# Fitting a minibinder to a helical face of a hydrolase

A surface that mixes hydrocarbon with charge poses a chemical problem: a binder gains by shielding nonpolar side chains from water, but pays for any charge it buries without a partner. Our target, 2-amino-thiazoline-4-carboxylic acid hydrolase from Desulfobacteraceae, presents such a surface on its helices. All structures and binding effects described here are predicted by computation, and none has been measured.

Target sequence: MKIDLIEQRVIEACALVPVIRAFGEKIGIDAAKALVQKTHEASSHQYGAACAEQLGSNSMADLAQIVRGWANGGALEEEIIELTSRTYAFNVVRCRYAERYHELGLGEFGYCLSCCRDEPFVKGFNKNIRFQRDQTIMEGASHCDFRFTLEPGS

Starting binder, 73 residues: SAEEFLILIAVLFGGYPDDIDEKELKKLFNELNFDKKEVRKAIKYLEEKKKDLDPIQKKRVDKIIEGFKELLN

Predicted starting complex, target first:
């Protein structure tokens, strides 16, 4: 049986958080979170590059298909604004990653466990796609405002 | 050992951070105090969820559970 990404993230979080808290007692919780975030940013960038290599292409349409997979199993409720060869825009209006983290008492770690991965993934996938997101549900906003733009020189 | 457990956790997350070498990370890990209540909660959840994993991931989770159980002793 394959497992949805949200279930994978929750399993990872449950294994990680005791370690993060123990590091936090030694080096401070903000430093421990920053360490985790650095690790996830690096691995997510590598994963984005690997996805592009595996596909043999890195178009906006390719990115949109992968990004839609983040919602598998109903993990995200999205409002699509636009999808063209150069622009992809949507809002996330419900994030079950955030809900699952909060139910487990892990809400303060949600950004370094999940949201921080998004921009590095896109940069690894296609360095010419600009990622912009000014707010997240994980951080307390009403929605996440995902905006991707293919920059000139692609 | 605790060192092996830390290395396994780091591999799960895609490698070591660039600004801490493996030797320093092992030293830091040996000084940690784990919250036993949080460790027990993690074990319980991982035991429940491992049933849904493929054989490779199940073996990795079993090693994590074993490492956490050693921390309780």

At the outset, the binder's first helix places I9 against target V19, and F13 against target L16 and H40. The second helix and following loop cover the area around target F23. The third helix lies along target V10, I11, C14 and A15, and the fourth meets target A15 and P18. Each mutant is made from, and compared with, the best design so far, called the incumbent.

## 1. L28I/F34I/A42Y

Following L28I/F34I/A42Y, the target is predicted to be bound worse than by the incumbent. Binder L28 originally rests on target F23 and I27, binder F34 covers target P18, V19 and A22, and binder A42 grazes target C14 and P18. The mutant cannot be placed reliably. Lost aromatic surface and crowding by tyrosine are both plausible causes.

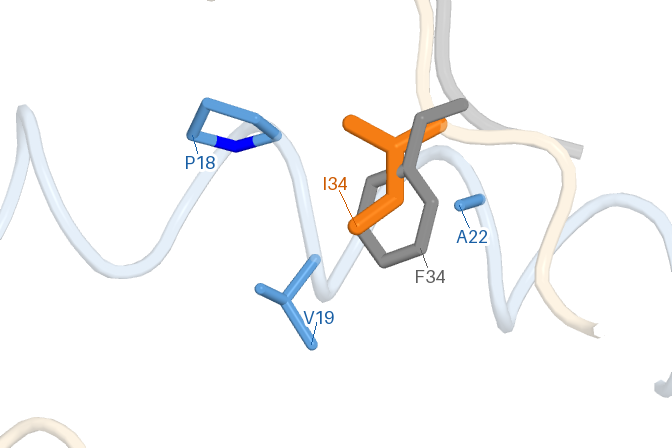
F34I beside target P18, V19 and A22, with the old side chain gray, the new one orange and target residues blue. The close-ups each come from a single predicted structure, whose polar contacts are dashed; the text goes by what most predictions agree on, which may be fewer bonds.

## 2. F68R

In the F68R mutant, predicted recognition of the target is poorer than in the incumbent. Binder F68 lies against target A15 and P18, neither of which can pair with a charge. No dependable structure emerges, but arginine probably suits this nonpolar patch poorly.

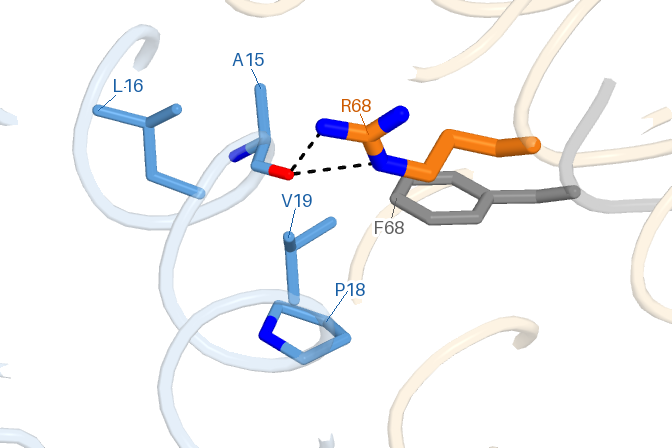
F68R with target A15, L16, P18 and V19.

## 3. L25D/L32M

The computed affinity conferred by L25D/L32M trails that of the incumbent. Both binder leucines touch target F23, and L32 also meets target A22. The new contacts are uncertain. A carboxylate beside an aromatic ring is a likely liability, although methionine may contribute too.

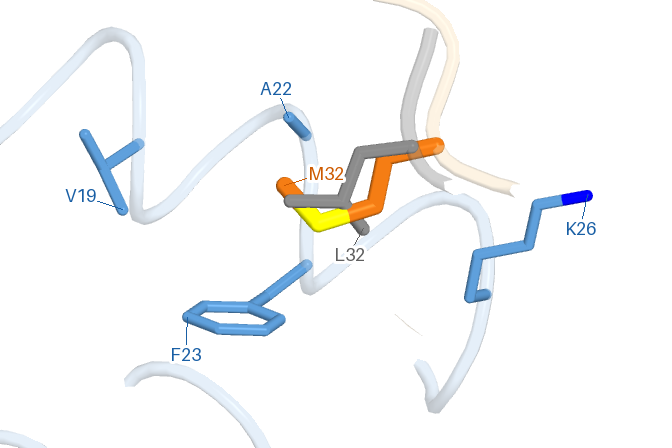
L32M with target V19, A22, F23 and K26.

## 4. L28F/F34R

Following L28F/F34R, binding is expected to be weaker than with the incumbent. One substitution enlarges the side chain facing target F23 and I27, while the other brings charge to target P18, V19 and A22. Either could disturb packing, and the mutant's position remains unresolved.

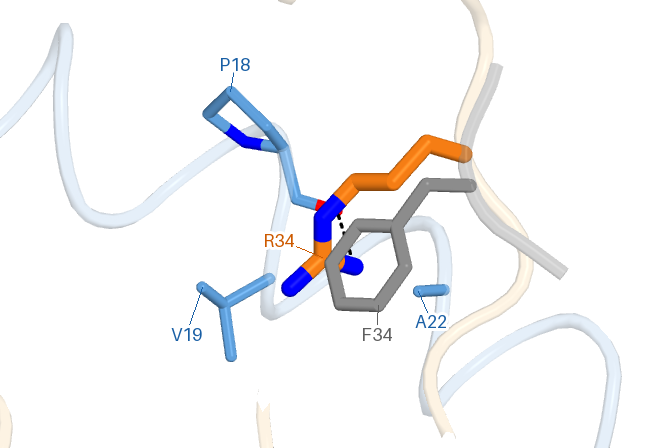
F34R with target P18, V19 and A22.

## 5. F34K/F68Y

In the F34K/F68Y mutant, modelled recognition is poorer than in the incumbent. Both original binder rings touch target P18. Adding a charge and a hydroxyl presumably makes this region costlier to bury, though no trustworthy arrangement is available to show it.

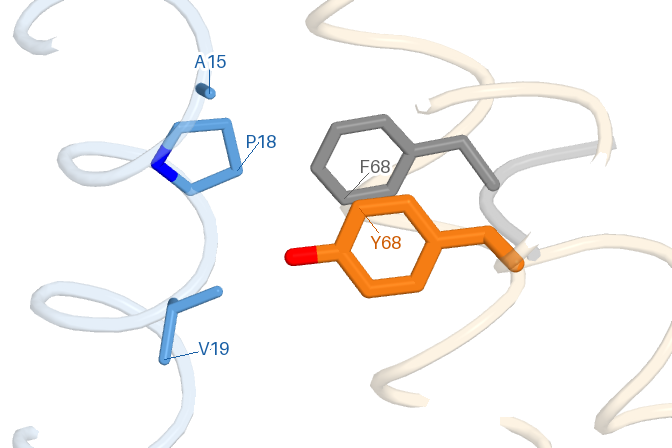
F68Y with target A15, P18 and V19.

## 6. F13M

The predicted affinity conferred by F13M roughly equals that of the incumbent. Binder F13 contacts target L16 and H40. Methionine keeps the former contact and makes a backbone hydrogen bond to H40, so a flexible nonpolar chain seems an adequate substitute. It is not carried forward.

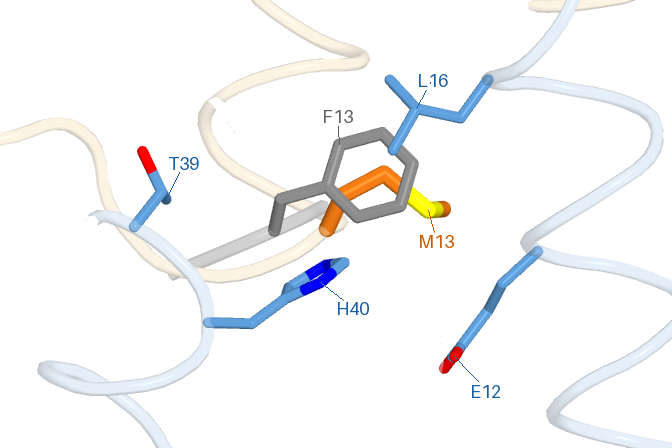
F13M with target E12, L16, T39 and H40.

## 7. F13N/L53F

Following F13N/L53F, the target is predicted to be held less well than by the incumbent. Small, polar asparagine replaces the ring against target L16 and H40, and phenylalanine replaces the leucine against target I3. The resulting geometry is unclear, and the two effects cannot be separated.

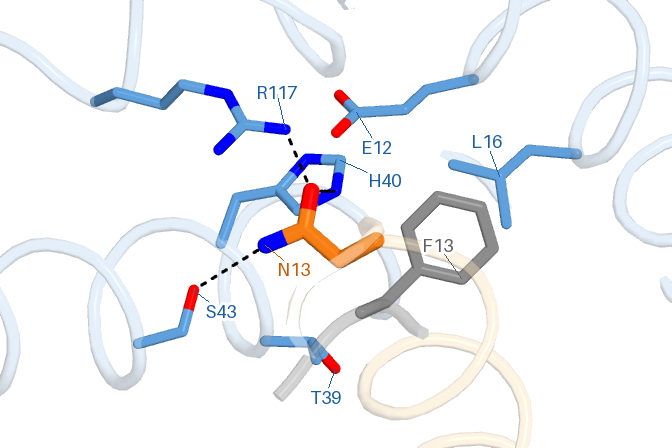
F13N among target residues including L16, T39 and H40.

## 8. L46E/K49R

In the L46E/K49R mutant, computed recognition falls below the incumbent's. Binder L46 sits on target A15, while binder K49 leans on target I11 near the positive target R100. The model settles on no clear complex. Glutamate may put charge on a nonpolar surface, and arginine would retain any repulsion.

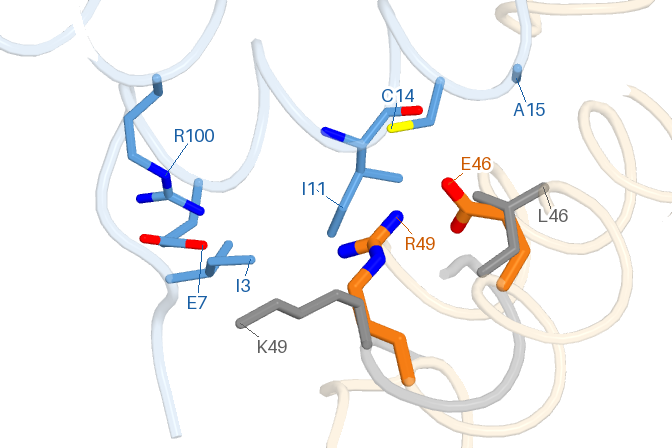
L46E/K49R laid onto the earlier design's pose, near target I11, A15 and R100.

## 9. I9F/L12P/L32V

The predicted affinity conferred by I9F/L12P/L32V exceeds that of the incumbent, and all three substitutions are carried forward. Binder position 9 trades target V19 for L16 and V36, consistent with the ring's longer reach. Binder V32 keeps target A22 and F23 and adds K26. Position 12 has no persistent contact before or after.

Elsewhere, binder P17 gains target K38 and A42, binder I20 gains target K38, and binder F13 leaves target L16. The interface appears to rearrange, and no single substitution can take the credit.

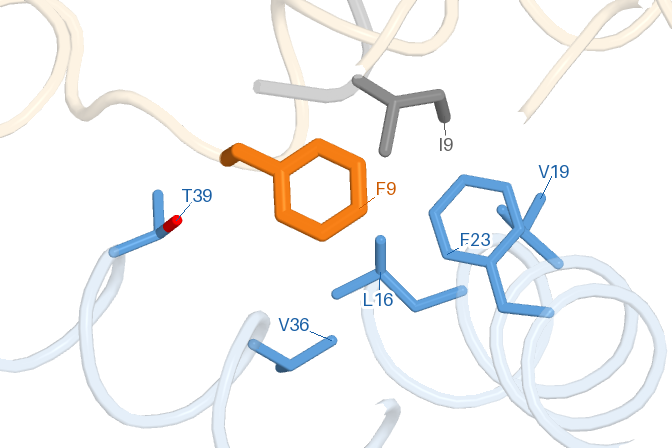
I9F near target L16, V19 and V36, with the old binder laid onto the new pose.

## 10. E38K/Y45R

Following E38K/Y45R, the target is expected to be bound far worse than by the incumbent. Binder E38 only brushes target P18, but binder Y45 spreads across target V10, I11 and C14. No reliable placement is found. Losing the ring may matter, as may adding positive charge near target R21 and R100.

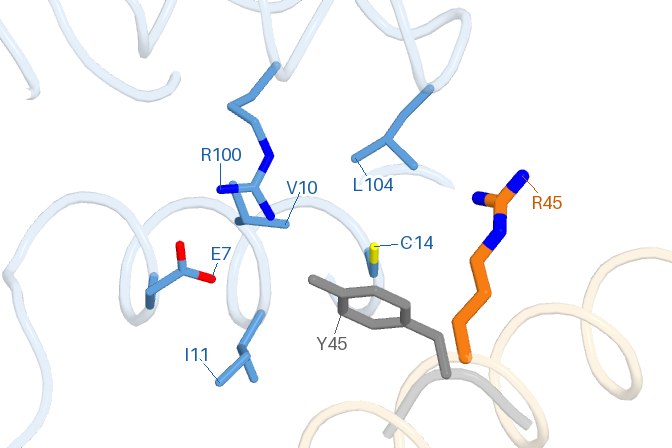
Y45R among target residues including V10, I11, C14 and R100.

## 11. F29L

In the F29L mutant, predicted recognition is poorer than in the incumbent. Binder F29 spans target V19 and F23, whereas leucine reaches only F23. Binder P17 and I20 also lose target K38, suggesting that the larger side chain helps seat the binder beyond its immediate neighbours.

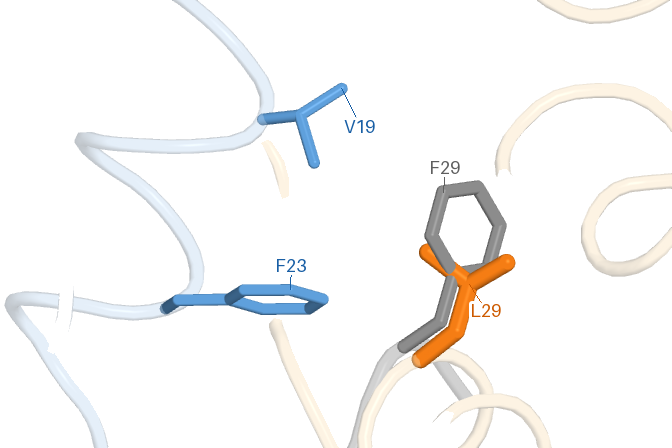
F29L with target V19 and F23.

## 12. G14Q/I64L

The modelled affinity conferred by G14Q/I64L trails the incumbent's. Both positions previously make only marginal contact. Now binder Q14 hydrogen-bonds to target R117, and binder L64 presses on target A15. Among other shifts, however, binder D19 loses its salt bridge to target K38, and binder I20 leaves target L35. Replacing a flexible glycine may reshape this loop, though the pair does not isolate that effect.

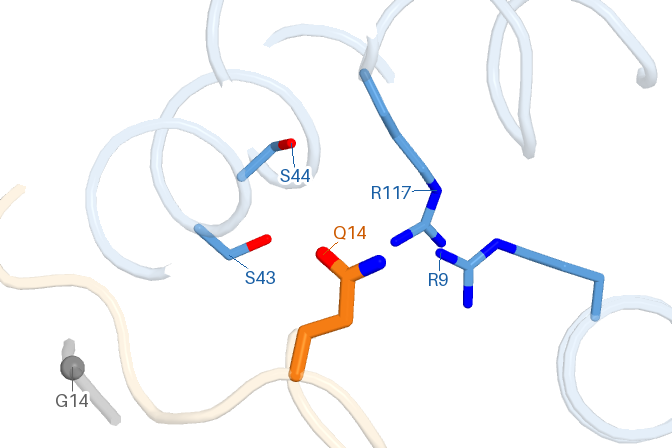
G14Q near target S43 and R117, with the old binder laid onto the new pose.

## 13. S1F

Following S1F, the target is predicted to be bound about as well as by the incumbent, which stays. Neither terminal side chain engages the target steadily. Binder P17 and I20 lose target K38 and L35 respectively, at no evident cost, so those contacts alone may explain little.

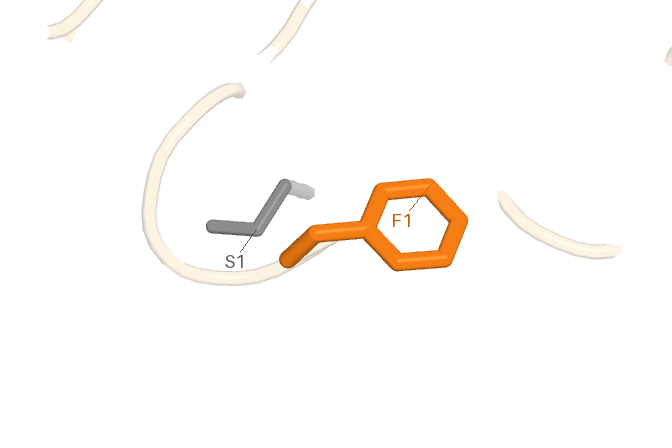
S1F, with no target residue close enough to draw.

## 14. L46I/F68L

In the L46I/F68L mutant, computed recognition improves over the incumbent, and both substitutions are kept. Binder L46 only skims target I11 and A15, whereas isoleucine nestles against both and against C14. Binder L68 retains target A15 but gives up P18, which binder E38 now contacts. Binder Y45 gains target L104, and binder Q57 gains target I3. Different branching and reduced bulk may together let the helices fit more closely.

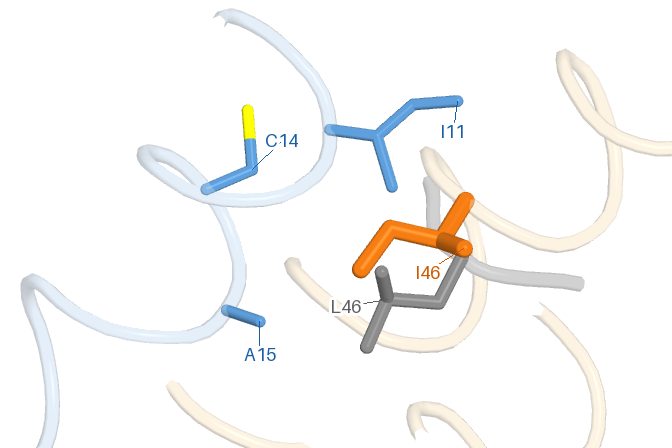
L46I with target I11, C14 and A15.

## 15. V11S/R60S/L71F

The expected affinity conferred by V11S/R60S/L71F falls short of the incumbent's. Binder position 11 remains marginal near target S43, and position 60 has no lasting contact in either form. Binder F71 newly reaches target V19 and binder F9 gains packing, while binder L25 loses target L35. The contacts do not readily explain the decline; the serines may destabilize their helices.

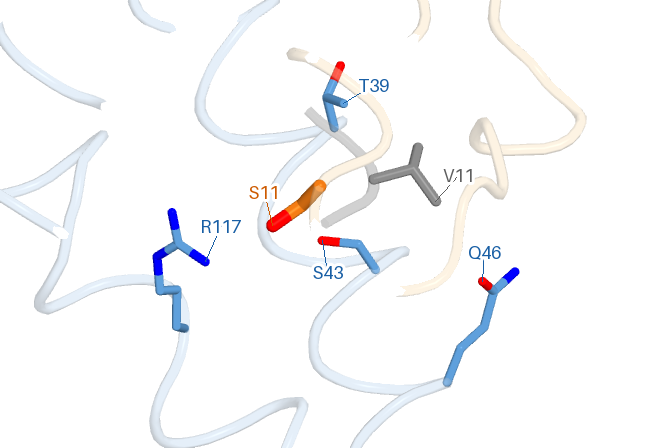
V11S with target T39, S43, Q46 and R117.

## 16. L68F

Following L68F, predicted binding is weaker than with the incumbent. Either side chain touches target A15, but with the ring restored, binder I46, D54 and Q57 lose target C14, M1 and I3 respectively. This reversion isolates position 68: alongside I46, leucine is favored, perhaps because the ring holds nearby parts of the binder away.

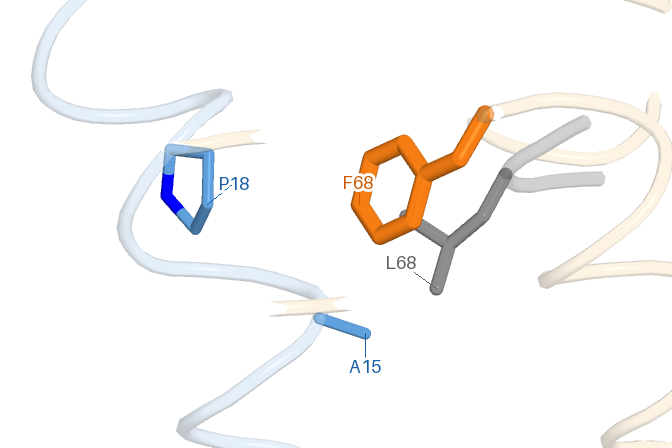
L68F with target A15 and P18.

## 17. P12L

In the P12L mutant, modelled recognition is improved over the incumbent, which it replaces. Binder P12 hardly reaches target S43 and R117, whereas leucine lies against target E12, A15 and L16. Binder F5, F9 and F13 gain target F23, T39 and L16 respectively, although binder I20, L25 and F29 lose some packing.

Proline lacks the backbone NH used in helical hydrogen bonding, so leucine probably repairs the first helix as well as adding surface. A substitution inherited from a successful combination need not be helpful itself.

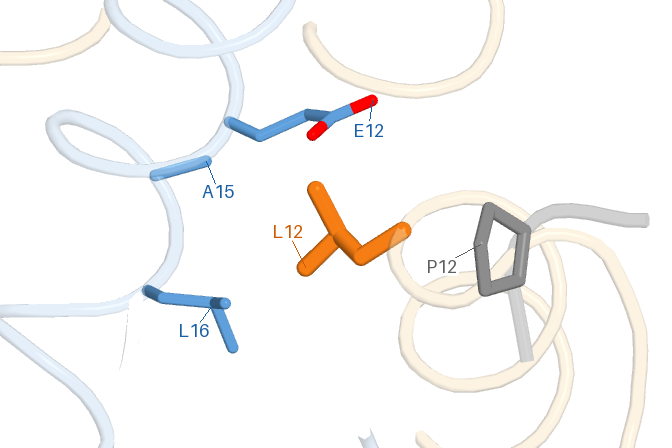
P12L near target E12, A15 and L16, with the old binder laid onto the new pose.

## 18. A42I

The computed affinity conferred by A42I trails that of the incumbent. Isoleucine firmly contacts target C14 and P18, which alanine merely grazes. Yet binder Y45 loses target V10 and its hydrogen bond to target R100, and binder I46 loses target C14. The extra bulk seems to act as a wedge under the third helix.

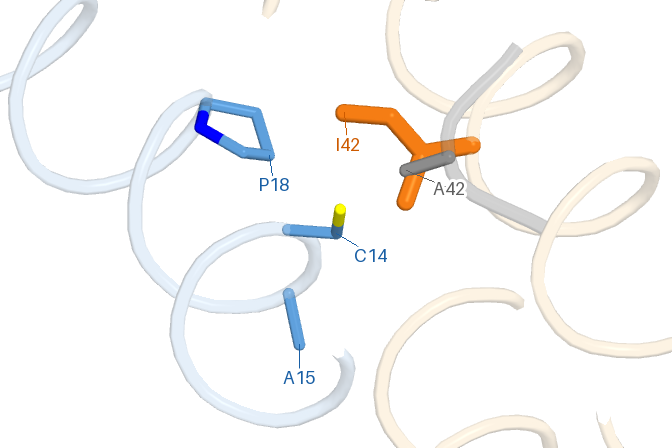
A42I with target C14, A15 and P18.

## 19. V32F/I46W

Following V32F/I46W, the target is predicted to be bound far worse than by the incumbent. Binder V32 already fits against target A22, F23 and K26, and binder I46 against target I11, C14 and A15. The mutant yields no convincing complex, and large rings probably overfill one or both sites.

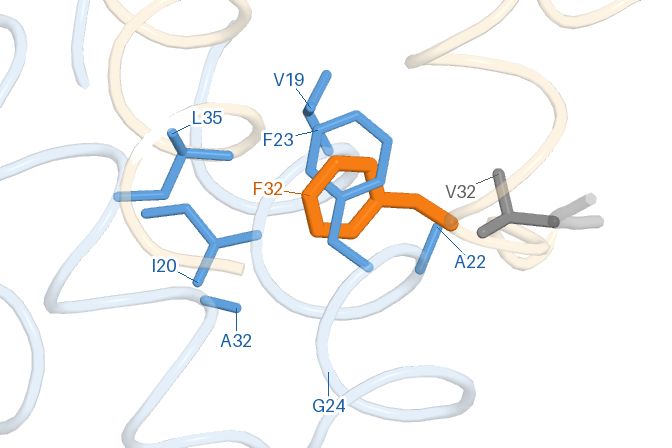
V32F laid onto the earlier design's pose, near target V19, A22 and F23.

## The resulting design and what the target wants

The best design is mutant 17, which differs from the start by I9F/L32V/L46I/F68L. It is predicted to bind far better than the starting binder, and its interface is modelled with confidence.

Final sequence: SAEEFLILFAVLFGGYPDDIDEKELKKLFNEVNFDKKEVRKAIKYIEEKKKDLDPIQKKRVDKIIEGLKELLN

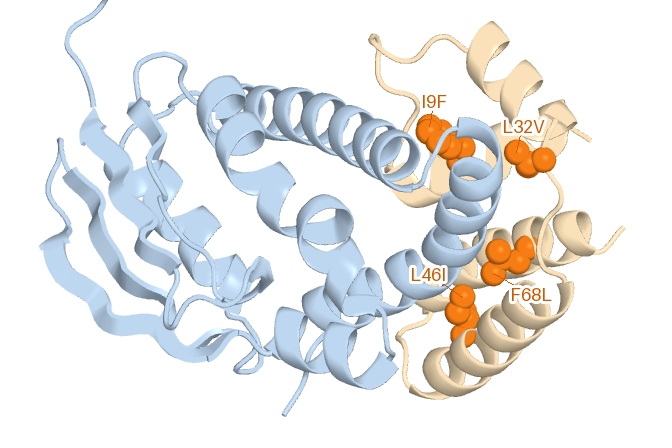
The final complex, with the target pale blue, the binder pale orange and side chains that differ from the start as orange spheres.

The predictions favor a broad nonpolar face with carefully sized side chains. On an unbroken first helix, binder F5, F9, L12 and F13 cover the region around target L16, V19, F23 and T39. Methionine is tolerated at position 13 in the starting design. Aliphatic binder L25, L28 and V32 surround target F23, the ring of binder F34 covers target V19 and A22, and phenylalanine is preferred to leucine at binder position 29.

Near target C14 and A15, the predictions favor modest bulk: alanine at binder position 42, isoleucine at 46 and leucine at 68. Binder Y45 combines aromatic packing with a hydrogen bond to target R100. Charged side chains find partners in the salt bridges from binder E38 to target R21 and from binder R60 to target E12, though neither is tested alone.

The predictions argue against proline at binder position 12, isoleucine at 42 and arginine at 68. Less directly, because the evidence comes from combined substitutions, they disfavor charge at 25, 34, 45 and 46, and large rings at 32 and 46. An added contact is favored only when it is worth more than the packing it displaces.